# Side-chain changes in a minibinder for Niemann-Pick type C2 sterol transporter 3

The target was Niemann-Pick type C2 sterol transporter 3 from Nematostella vectensis.

Target sequence: MLVPSSTKTIKYRDCGSQEGEIVGMDISPCDSEPCVLKRGTSVDGSLTFIPHEDLKRAKLSAHAIIDKLPLPLPIPSDACQGYGLSCPVDSGVKSMFKIHQAIESEFPVGNLTLKAAVTDSDTSQVVFCFEVDLEIA

Starting binder sequence: NELEKRKKMVLKAAALIVEFVRKNPGVTEEEIDTLLRLWSRMVEVVHDAPAFYAARGDFMGYLNKLKQ

Predicted starting complex, target first:
């Protein structure tokens, strides 16, 4: 019985992390770069980071950039709920931000750049910001 | 559930923008900005059903006008 599942450490671009630093990013399943995310399936993403300040309250925003069109994604904005963080997160503690996402059949096919940021709600500084190139099939 | 249905409508609307822009190279920057603004309102109010359906109506109305 074969149940293949491959996690890939992927390349990303930092787009303005201030109050933290990204250590690494993994996507599963992913067999290539850009990762090909199939509609009708789910993907798991994780981002390992180190906050530079205690993180009590944080807001997540994300956009899919398709053909240079920045389309905001309708995902929950409280970064402290449902993403694997136990807020408050202590400064200097390596932490993991996690998402499980269904790839809806309604979503546009093709190449996109996912741009996402978590902002500290108390300081208004960006904890981390990344861009990653993906393909939807 | 009803919230998940509204989220799917948001994703479908995104697909409609992409399709329109791909098929209509003469679309102006101002028209694109308006489409994105109307769509972003749908995202902003996705948790508020009455506001969401009003925003979706505004988006679809404008898109249909552009297609005429």
């Amino acid at each position: 019985m074969l149940v293949p599942s491959s996690t890939k450490t992927i390349k990303y671009r930092d787009c303005g992390s201030q109050e933290g630093e990204i250590v690494g990013m993994d996507i599963s399943p992913c067999d290539s770069e850009p990762c090909v995310l199939k509609r009708g399936t789910s993907v798991d993403g994780s981002l390992t980071f180190i906050p530079h300040e205690d993180l009590k309250r944080a807001k997540l925003s994300a956009h899919a950039i398709i053909d240079k069109l920045p389309l905001p994604l309708p995902i929950p904005s409280d970064a402290c709920q449902g993403y694997g963080l136990s807020c408050p997160v202590d400064s200097g503690v390596k932490s993991m931000f996690k998402i499980h996402q269904a790839i809806e059949s309604e979503f546009p096919v093709g190449n996109l750049t996912l741009k996402a940021a978590v902002t500290d709600s108390d300081t208004s500084q960006v904890v981390f910001c990344f861009e990653v190139d993906l393909e939807i099939a | 559930n009803e919230l998940e249905k509204r989220k799917k409508m948001v994703l479908k609307a995104a697909a409609l923008i992409v399709e329109f822009v791909r098929k209509n190279p003469g679309v102006t920057e101002e028209e694109i900005d308006t489409l994105l603004r109307l769509w972003s309102r749908m995202v902003e109010v996705v948790h508020d059903a009455p506001a969401f359906y009003a925003a979706r109506g505004d988006f679809m109305g404008y898109l249909n006008k552009l297609k005429q």

None of these binders was made or assayed, and all structures and binding effects are predictions.

## Candidate 1: A14M

Ala14, in the binder's first helix, only grazed the target's Leu71 and Pro108. Replacing it with methionine was computed to be favorable, and A14M became the running best. Met14 rested against both residues and reached the target's Phe107, probably filling hydrophobic space that alanine left empty. Elsewhere, binder Arg22 gained a hydrogen bond to the backbone of target Val109, and binder Ile32 met target Leu69.

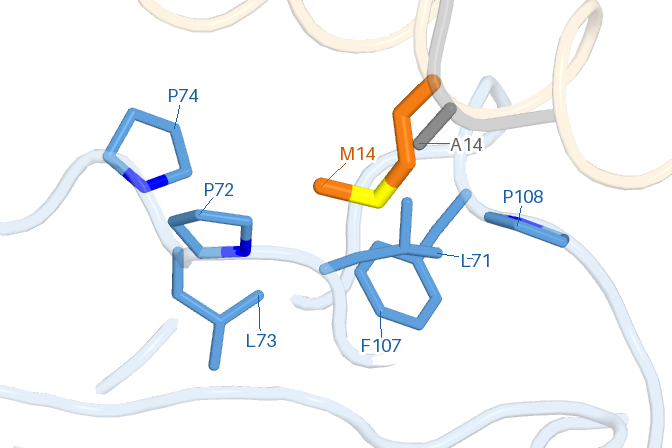
A14M near Leu71, Phe107 and Pro108, with the old side chain in gray, the new one in orange and target residues in blue. The close-ups each come from a single predicted structure, whose polar contacts are dashed; some don't hold up in repeat predictions, and the text doesn't count them.

## Candidate 2: A15S

The neighboring binder residue, Ala15, lay against the target's Pro108. Serine here scored level with the running best and was not kept. It brushed the target's Glu106, Phe107 and Pro108, while binder Ile32 lost contact with Leu69. The similar size of the two side chains may explain the tolerance.

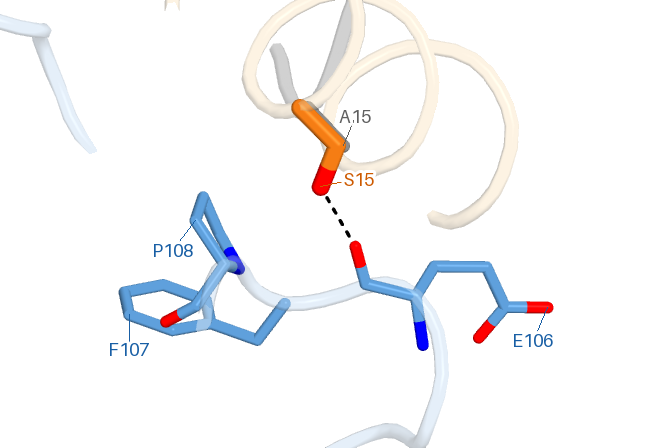
A15S beside the target's Glu106, Phe107 and Pro108.

## Candidate 3: V18R

Val18, farther along the first helix, contacted the target's Ile66 and Pro108. Changing it to arginine was predicted to weaken binding. The model could not place this binder reliably, so its contacts were unknown, but a long, charged side chain plausibly suited these nonpolar neighbors poorly.

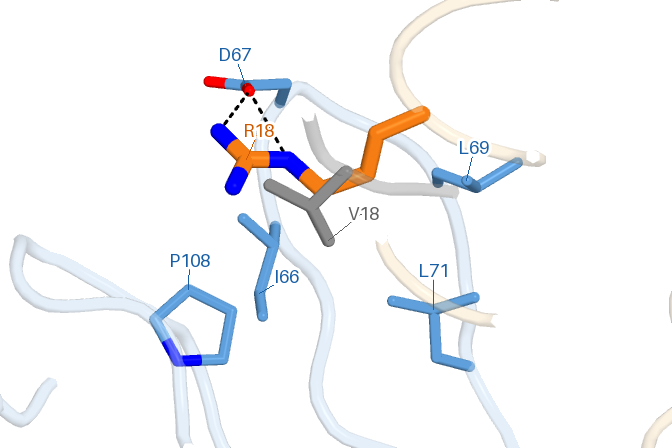
V18R with the target's Ile66, Asp67, Leu69, Leu71 and Pro108.

## Candidate 4: E2D

Glu2, near the binder's amino terminus, had no consistent contact with the target. Shortening it to aspartate made no appreciable difference to predicted binding, and glutamate stayed. Asp2 likewise kept its charge away from the interface.

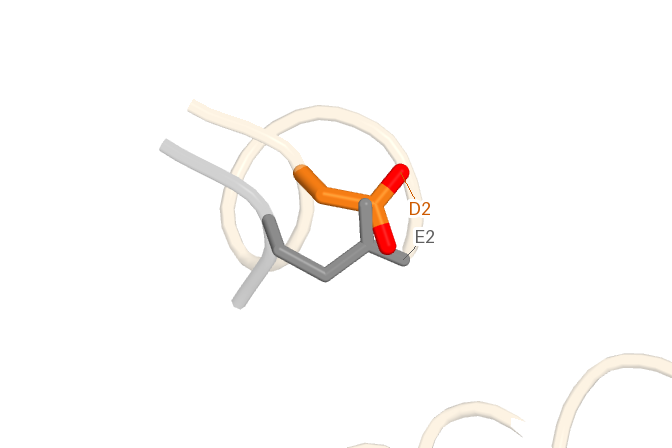
E2D, with no target residue close enough to be drawn.

## Candidate 5: M14L

The binder's Met14 touched the target's Leu71, Phe107 and Pro108. With leucine in its place, the candidate was about as likely to bind, by the model, and methionine was retained. The shorter, branched Leu14 held only Leu71. The contacts did not explain why losing the others cost so little.

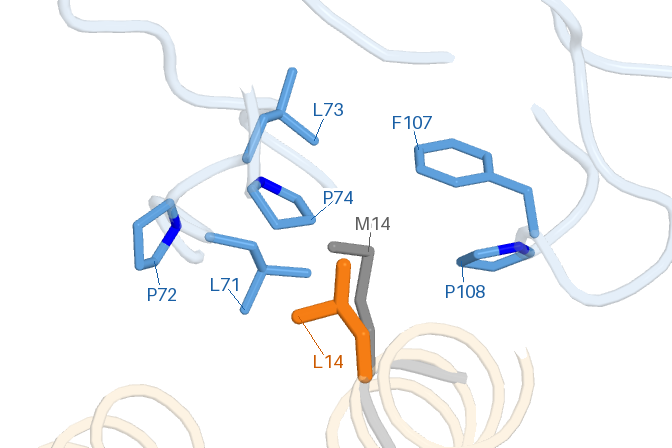
M14L among the target's Leu71, Leu73, Phe107 and Pro108.

## Candidate 6: W39R

Trp39, in the binder's second helix, leaned on the target's Pro72. Arginine at this position scored far above the running best, and W39R was carried forward with A14M.

Arg39 lay along the target's Leu71 and formed a hydrogen bond to the backbone of Pro72. Its aliphatic stem and polar tip seemed to suit a strand offering both hydrophobic surface and an available carbonyl. The gain may also have come from a wider resettling, since binder Met14 now reached Ile66 and Leu73, and binder Lys7 reached Pro74. In exchange, the binder's Val18 left Pro108, Ile32 left Leu69, and Arg22 lost its bond to Val109.

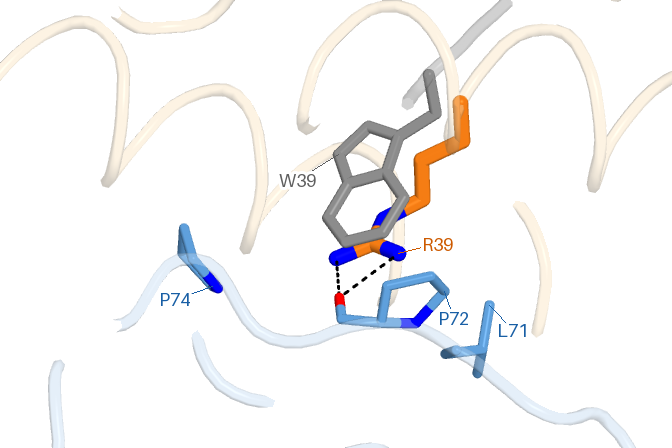
W39R beside the target's Leu71, Pro72 and Pro74.

## Candidate 7: L11R

In the first helix, Leu11 sat among the target's Pro74, Glu104, Glu106 and Phe107. An arginine there was computed to be strongly unfavorable, and no dependable binding arrangement emerged. Despite the nearby glutamates, the site probably needed a nonpolar side chain against the proline and phenylalanine rings.

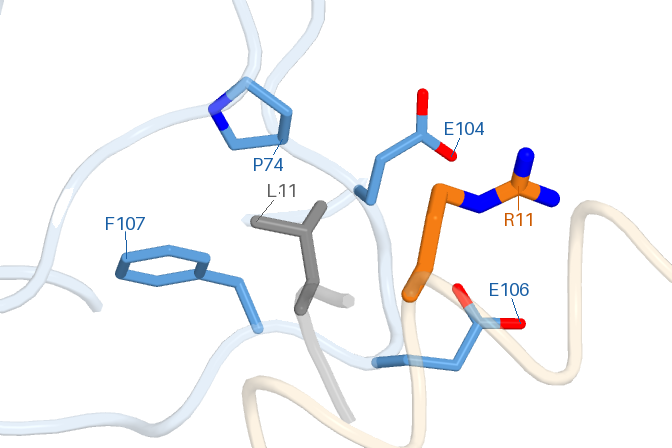
L11R with the target's Pro74, Glu104, Glu106 and Phe107.

## Candidate 8: K7R

One helical turn earlier, the binder's Lys7 rested on the target's Pro74. The change to arginine scored below the running best. Arg7 kept that contact, extended to Pro76 and hydrogen-bonded to the backbone of Pro74. These added contacts left the decline unexplained, and showed that a richer interface need not be predicted to bind better.

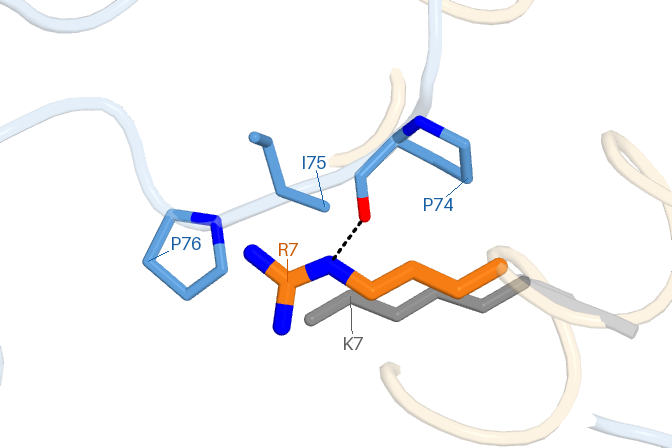
K7R near the target's Pro74, Ile75 and Pro76.

## Candidate 9: K7R/I17P

This candidate combined arginine in place of Lys7, which touched the target's Pro74, with proline in place of Ile17, which skimmed the target's Leu69 and Leu71. The pair was predicted to weaken binding greatly.

Arg7 made the same contacts as before, and Pro17 remained marginal to the interface. Binder Leu36 gained Leu69 and Pro70, while binder Lys8 lost Glu106. Because K7R alone had cost less, the further loss pointed to proline, which lacks a backbone amide hydrogen and probably strained the first helix.

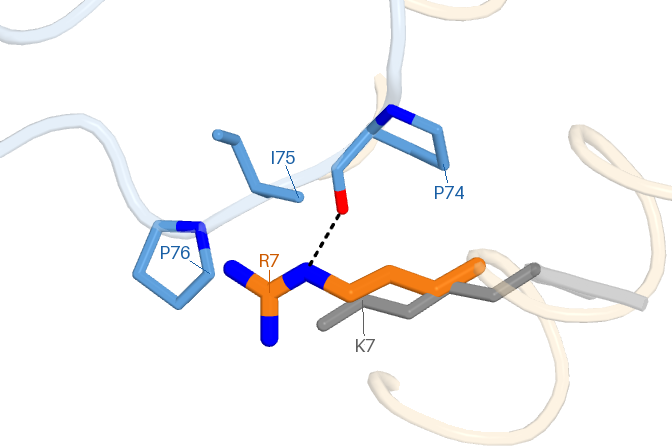
The K7R change of this pair, near the target's Pro74, Ile75 and Pro76.

## Candidate 10: M14F

The binder's Met14 by now spanned the target's Ile66, Leu71, Leu73, Phe107 and Pro108. Phenylalanine made the design much less likely to bind, by the model. The ring gained Leu69 and Pro70 but gave up Leu73 and Phe107. Binder Val18 and Arg22 picked up contacts, whereas Lys7, Val10 and Leu11 all lost the target's Pro74. The rigid ring apparently shifted the helix away from that loop.

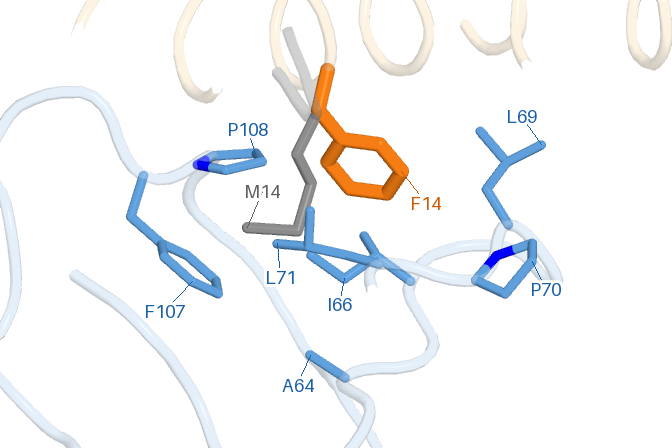
M14F among the target's Ile66, Leu69, Pro70, Leu71, Phe107 and Pro108.

## Candidate 11: M14L

Leucine again replaced Met14, now with Arg39 present and with the methionine extending to the target's Ile66 and Leu73. The candidate scored far below the running best, and its position on the target was uncertain. Since the same change had been neutral alongside Trp39, the fit that came with Arg39 seemed to depend on methionine's reach and flexibility.

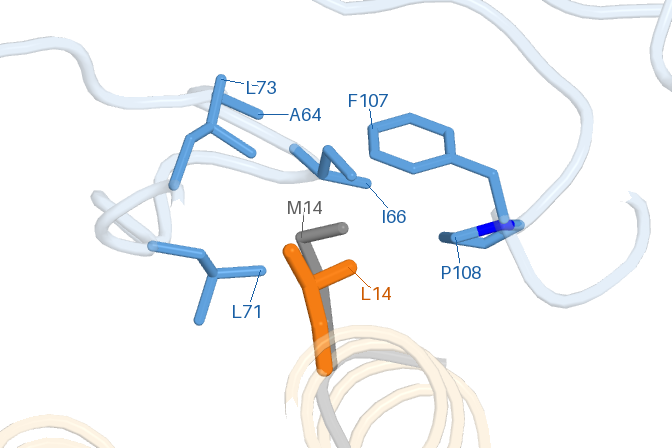
M14L with the target's Ile66, Leu71, Leu73, Phe107 and Pro108.

## Candidate 12: L11N

Asparagine took the place of the binder's Leu11, which contacted the target's Pro74, Glu104, Glu106 and Phe107. The change was computed to be unfavorable. Asn11 retained only Glu106. Binder Lys12 replaced Lys8 against that glutamate, and Met14 lost the target's Leu73. As with arginine, a polar group appeared to be a poor substitute for leucine against Pro74 and Phe107.

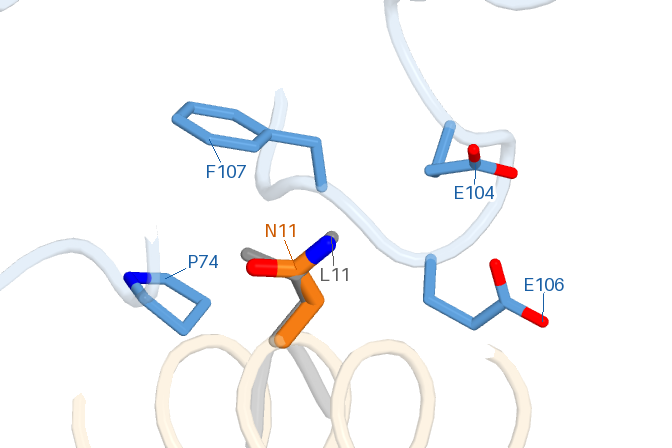
L11N beside the target's Pro74, Glu104, Glu106 and Phe107.

## Candidate 13: M14D

The binder's Met14, in the hydrophobic patch between the target's Leu71 and Phe107, was changed to aspartate. This was predicted to weaken binding severely. Asp14 touched only Leu71. The binder's Lys7 and Leu11 lost Pro74 and Leu36 lost Leu71, although Val18, Leu36 and Arg39 found other contacts. The short carboxylate probably left the patch unfilled while being costly to remove from water.

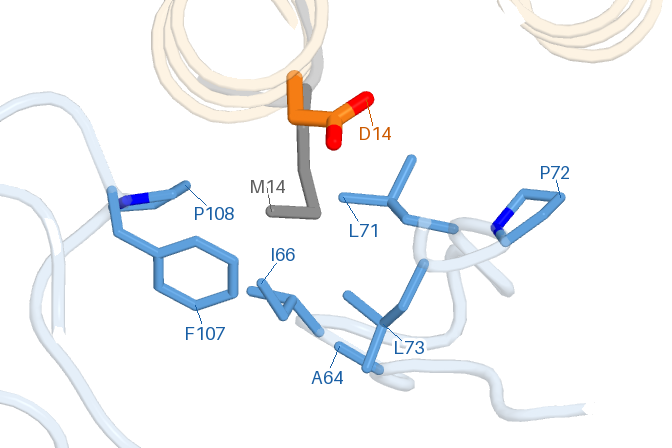
M14D among the target's Ile66, Leu71, Leu73, Phe107 and Pro108.

## Candidate 14: A15S

The binder's Ala15, still against the target's Pro108, was changed to serine with Arg39 now present. The computed effect was neutral, and alanine remained. Ser15 kept Pro108 and added a hydrogen bond to the backbone of Glu106, which may merely have replaced bonds to water.

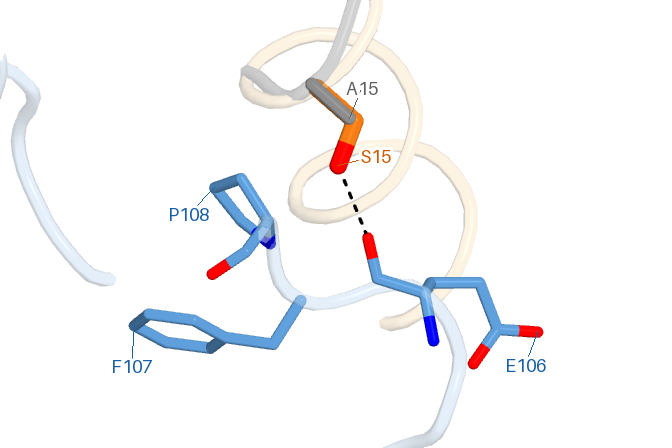
A15S near the target's Glu106, Phe107 and Pro108.

## Candidate 15: K12R

Lys12 of the first helix made only glancing contact with the target's Glu106. Arginine left the predicted binding about the same and was not adopted. It was equally peripheral, so exchanging one positive side chain for another presumably altered little.

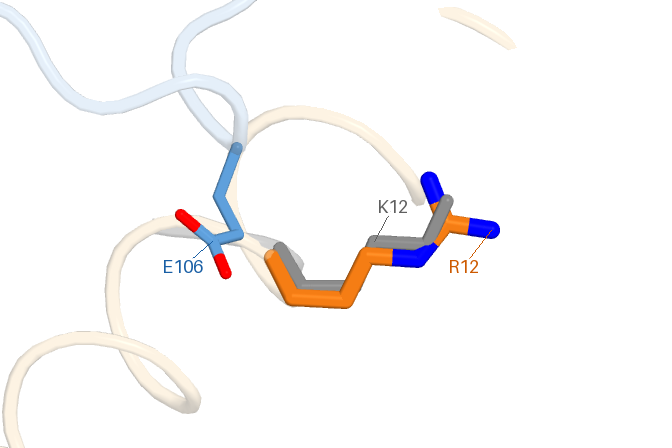
K12R next to the target's Glu106.

## Candidate 16: K8L/I17L

Two residues of the first helix became leucine: Lys8, which lay against the target's Glu106, and Ile17, which was only loosely near its Leu69 and Leu71. Together the changes were predicted to strengthen binding, and both entered the running best.

Leu8 contacted Glu104 as well as Glu106, perhaps along their aliphatic portions, and Leu17 settled firmly on Leu71. Binder Leu36 gained Leu69, while Met14 lost Ile66. Closer packing and leucine's preference for helices could both have helped, but neither change was tried alone, so the credit could not be divided.

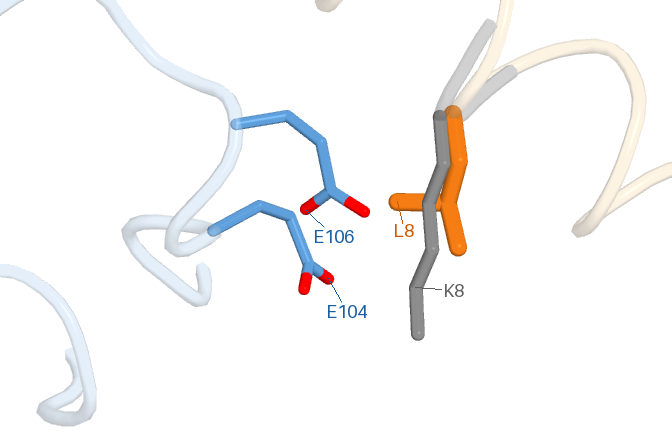
The K8L change of this pair, beside the target's Glu104 and Glu106.

## Candidate 17: L17M/S40L

The binder's Leu17, on the target's Leu71, became methionine, and Ser40, in the second helix just at the edge of the target's Pro72, became leucine. This candidate was less likely to bind, by the model. Met17 moved to Leu69 and Leu40 pressed against Pro72, but binder Leu36 lost both Leu69 and Leu71. The new side chains may have disturbed the fit along this strand, though either could have been responsible.

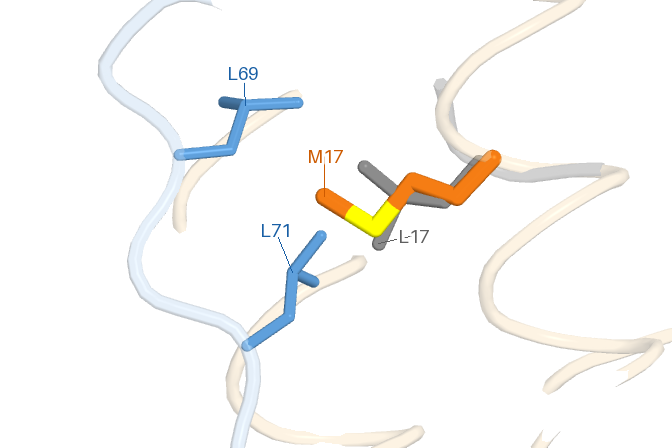
The L17M change of this pair, with the target's Leu69 and Leu71.

## Candidate 18: R22N

Arg22, late in the first helix, formed a salt bridge with the target's Asp67. Asparagine scored on a par with it, and the running best was unchanged. Asn22 hydrogen-bonded to the same aspartate, while binder Leu11 gained Glu106 and Met14 regained Ile66. A neutral polar partner therefore seemed sufficient here.

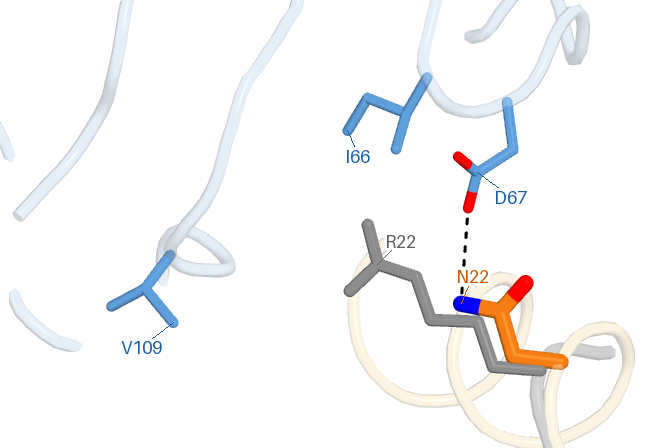
R22N with the target's Ile66, Asp67 and Val109.

## The final design: K8L/A14M/I17L/W39R

Candidate 16 was the best overall. It scored far above the starting binder, and its interface was predicted with confidence.

Final binder sequence: NELEKRKLMVLKAMALLVEFVRKNPGVTEEEIDTLLRLRSRMVEVVHDAPAFYAARGDFMGYLNKLKQ

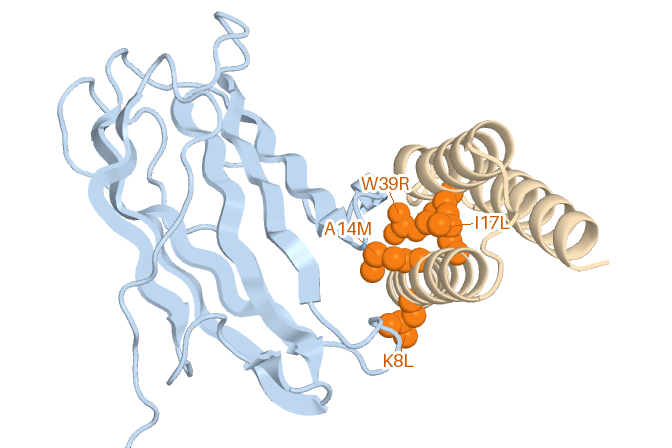
The final complex, with the target in pale blue, the binder in pale orange and side chains that differ from the start as orange spheres.

## What the predictions favored against this target

The predictions favored a largely hydrophobic binder face covering the target's Ile66 to Pro74 stretch and its Glu104 to Pro108 loop. At the center, binder position 14 was best served by flexible methionine, reaching Leu71, Leu73, Phe107 and Pro108. Leucine at 11 covered Pro74 and Phe107, and valine at 18 covered Ile66. From the second helix, arginine at 39 gave the largest predicted gain, combining contact with Leu71 and a hydrogen bond to the Pro72 backbone.

Leucines at binder positions 8 and 17 were favored as a pair. The binder's Lys7 and Val10 on Pro74, Val21 and Leu36 on Leu69, and Val43 on Pro72 extended the interface, although of these only Lys7 was varied. There was more latitude at 15 (alanine or serine), 12 (lysine or arginine) and 22 (arginine or asparagine facing Asp67).

The predictions disfavored arginine or asparagine at binder position 11, arginine at 7 or 18, proline at 17 and the L17M/S40L pair. With Arg39 present, phenylalanine, leucine and aspartate at 14 were all strongly disfavored. Added hydrogen bonds at 7 and 15 brought no predicted benefit, so preserving the hydrophobic fit appeared to matter more than adding polar contacts around it.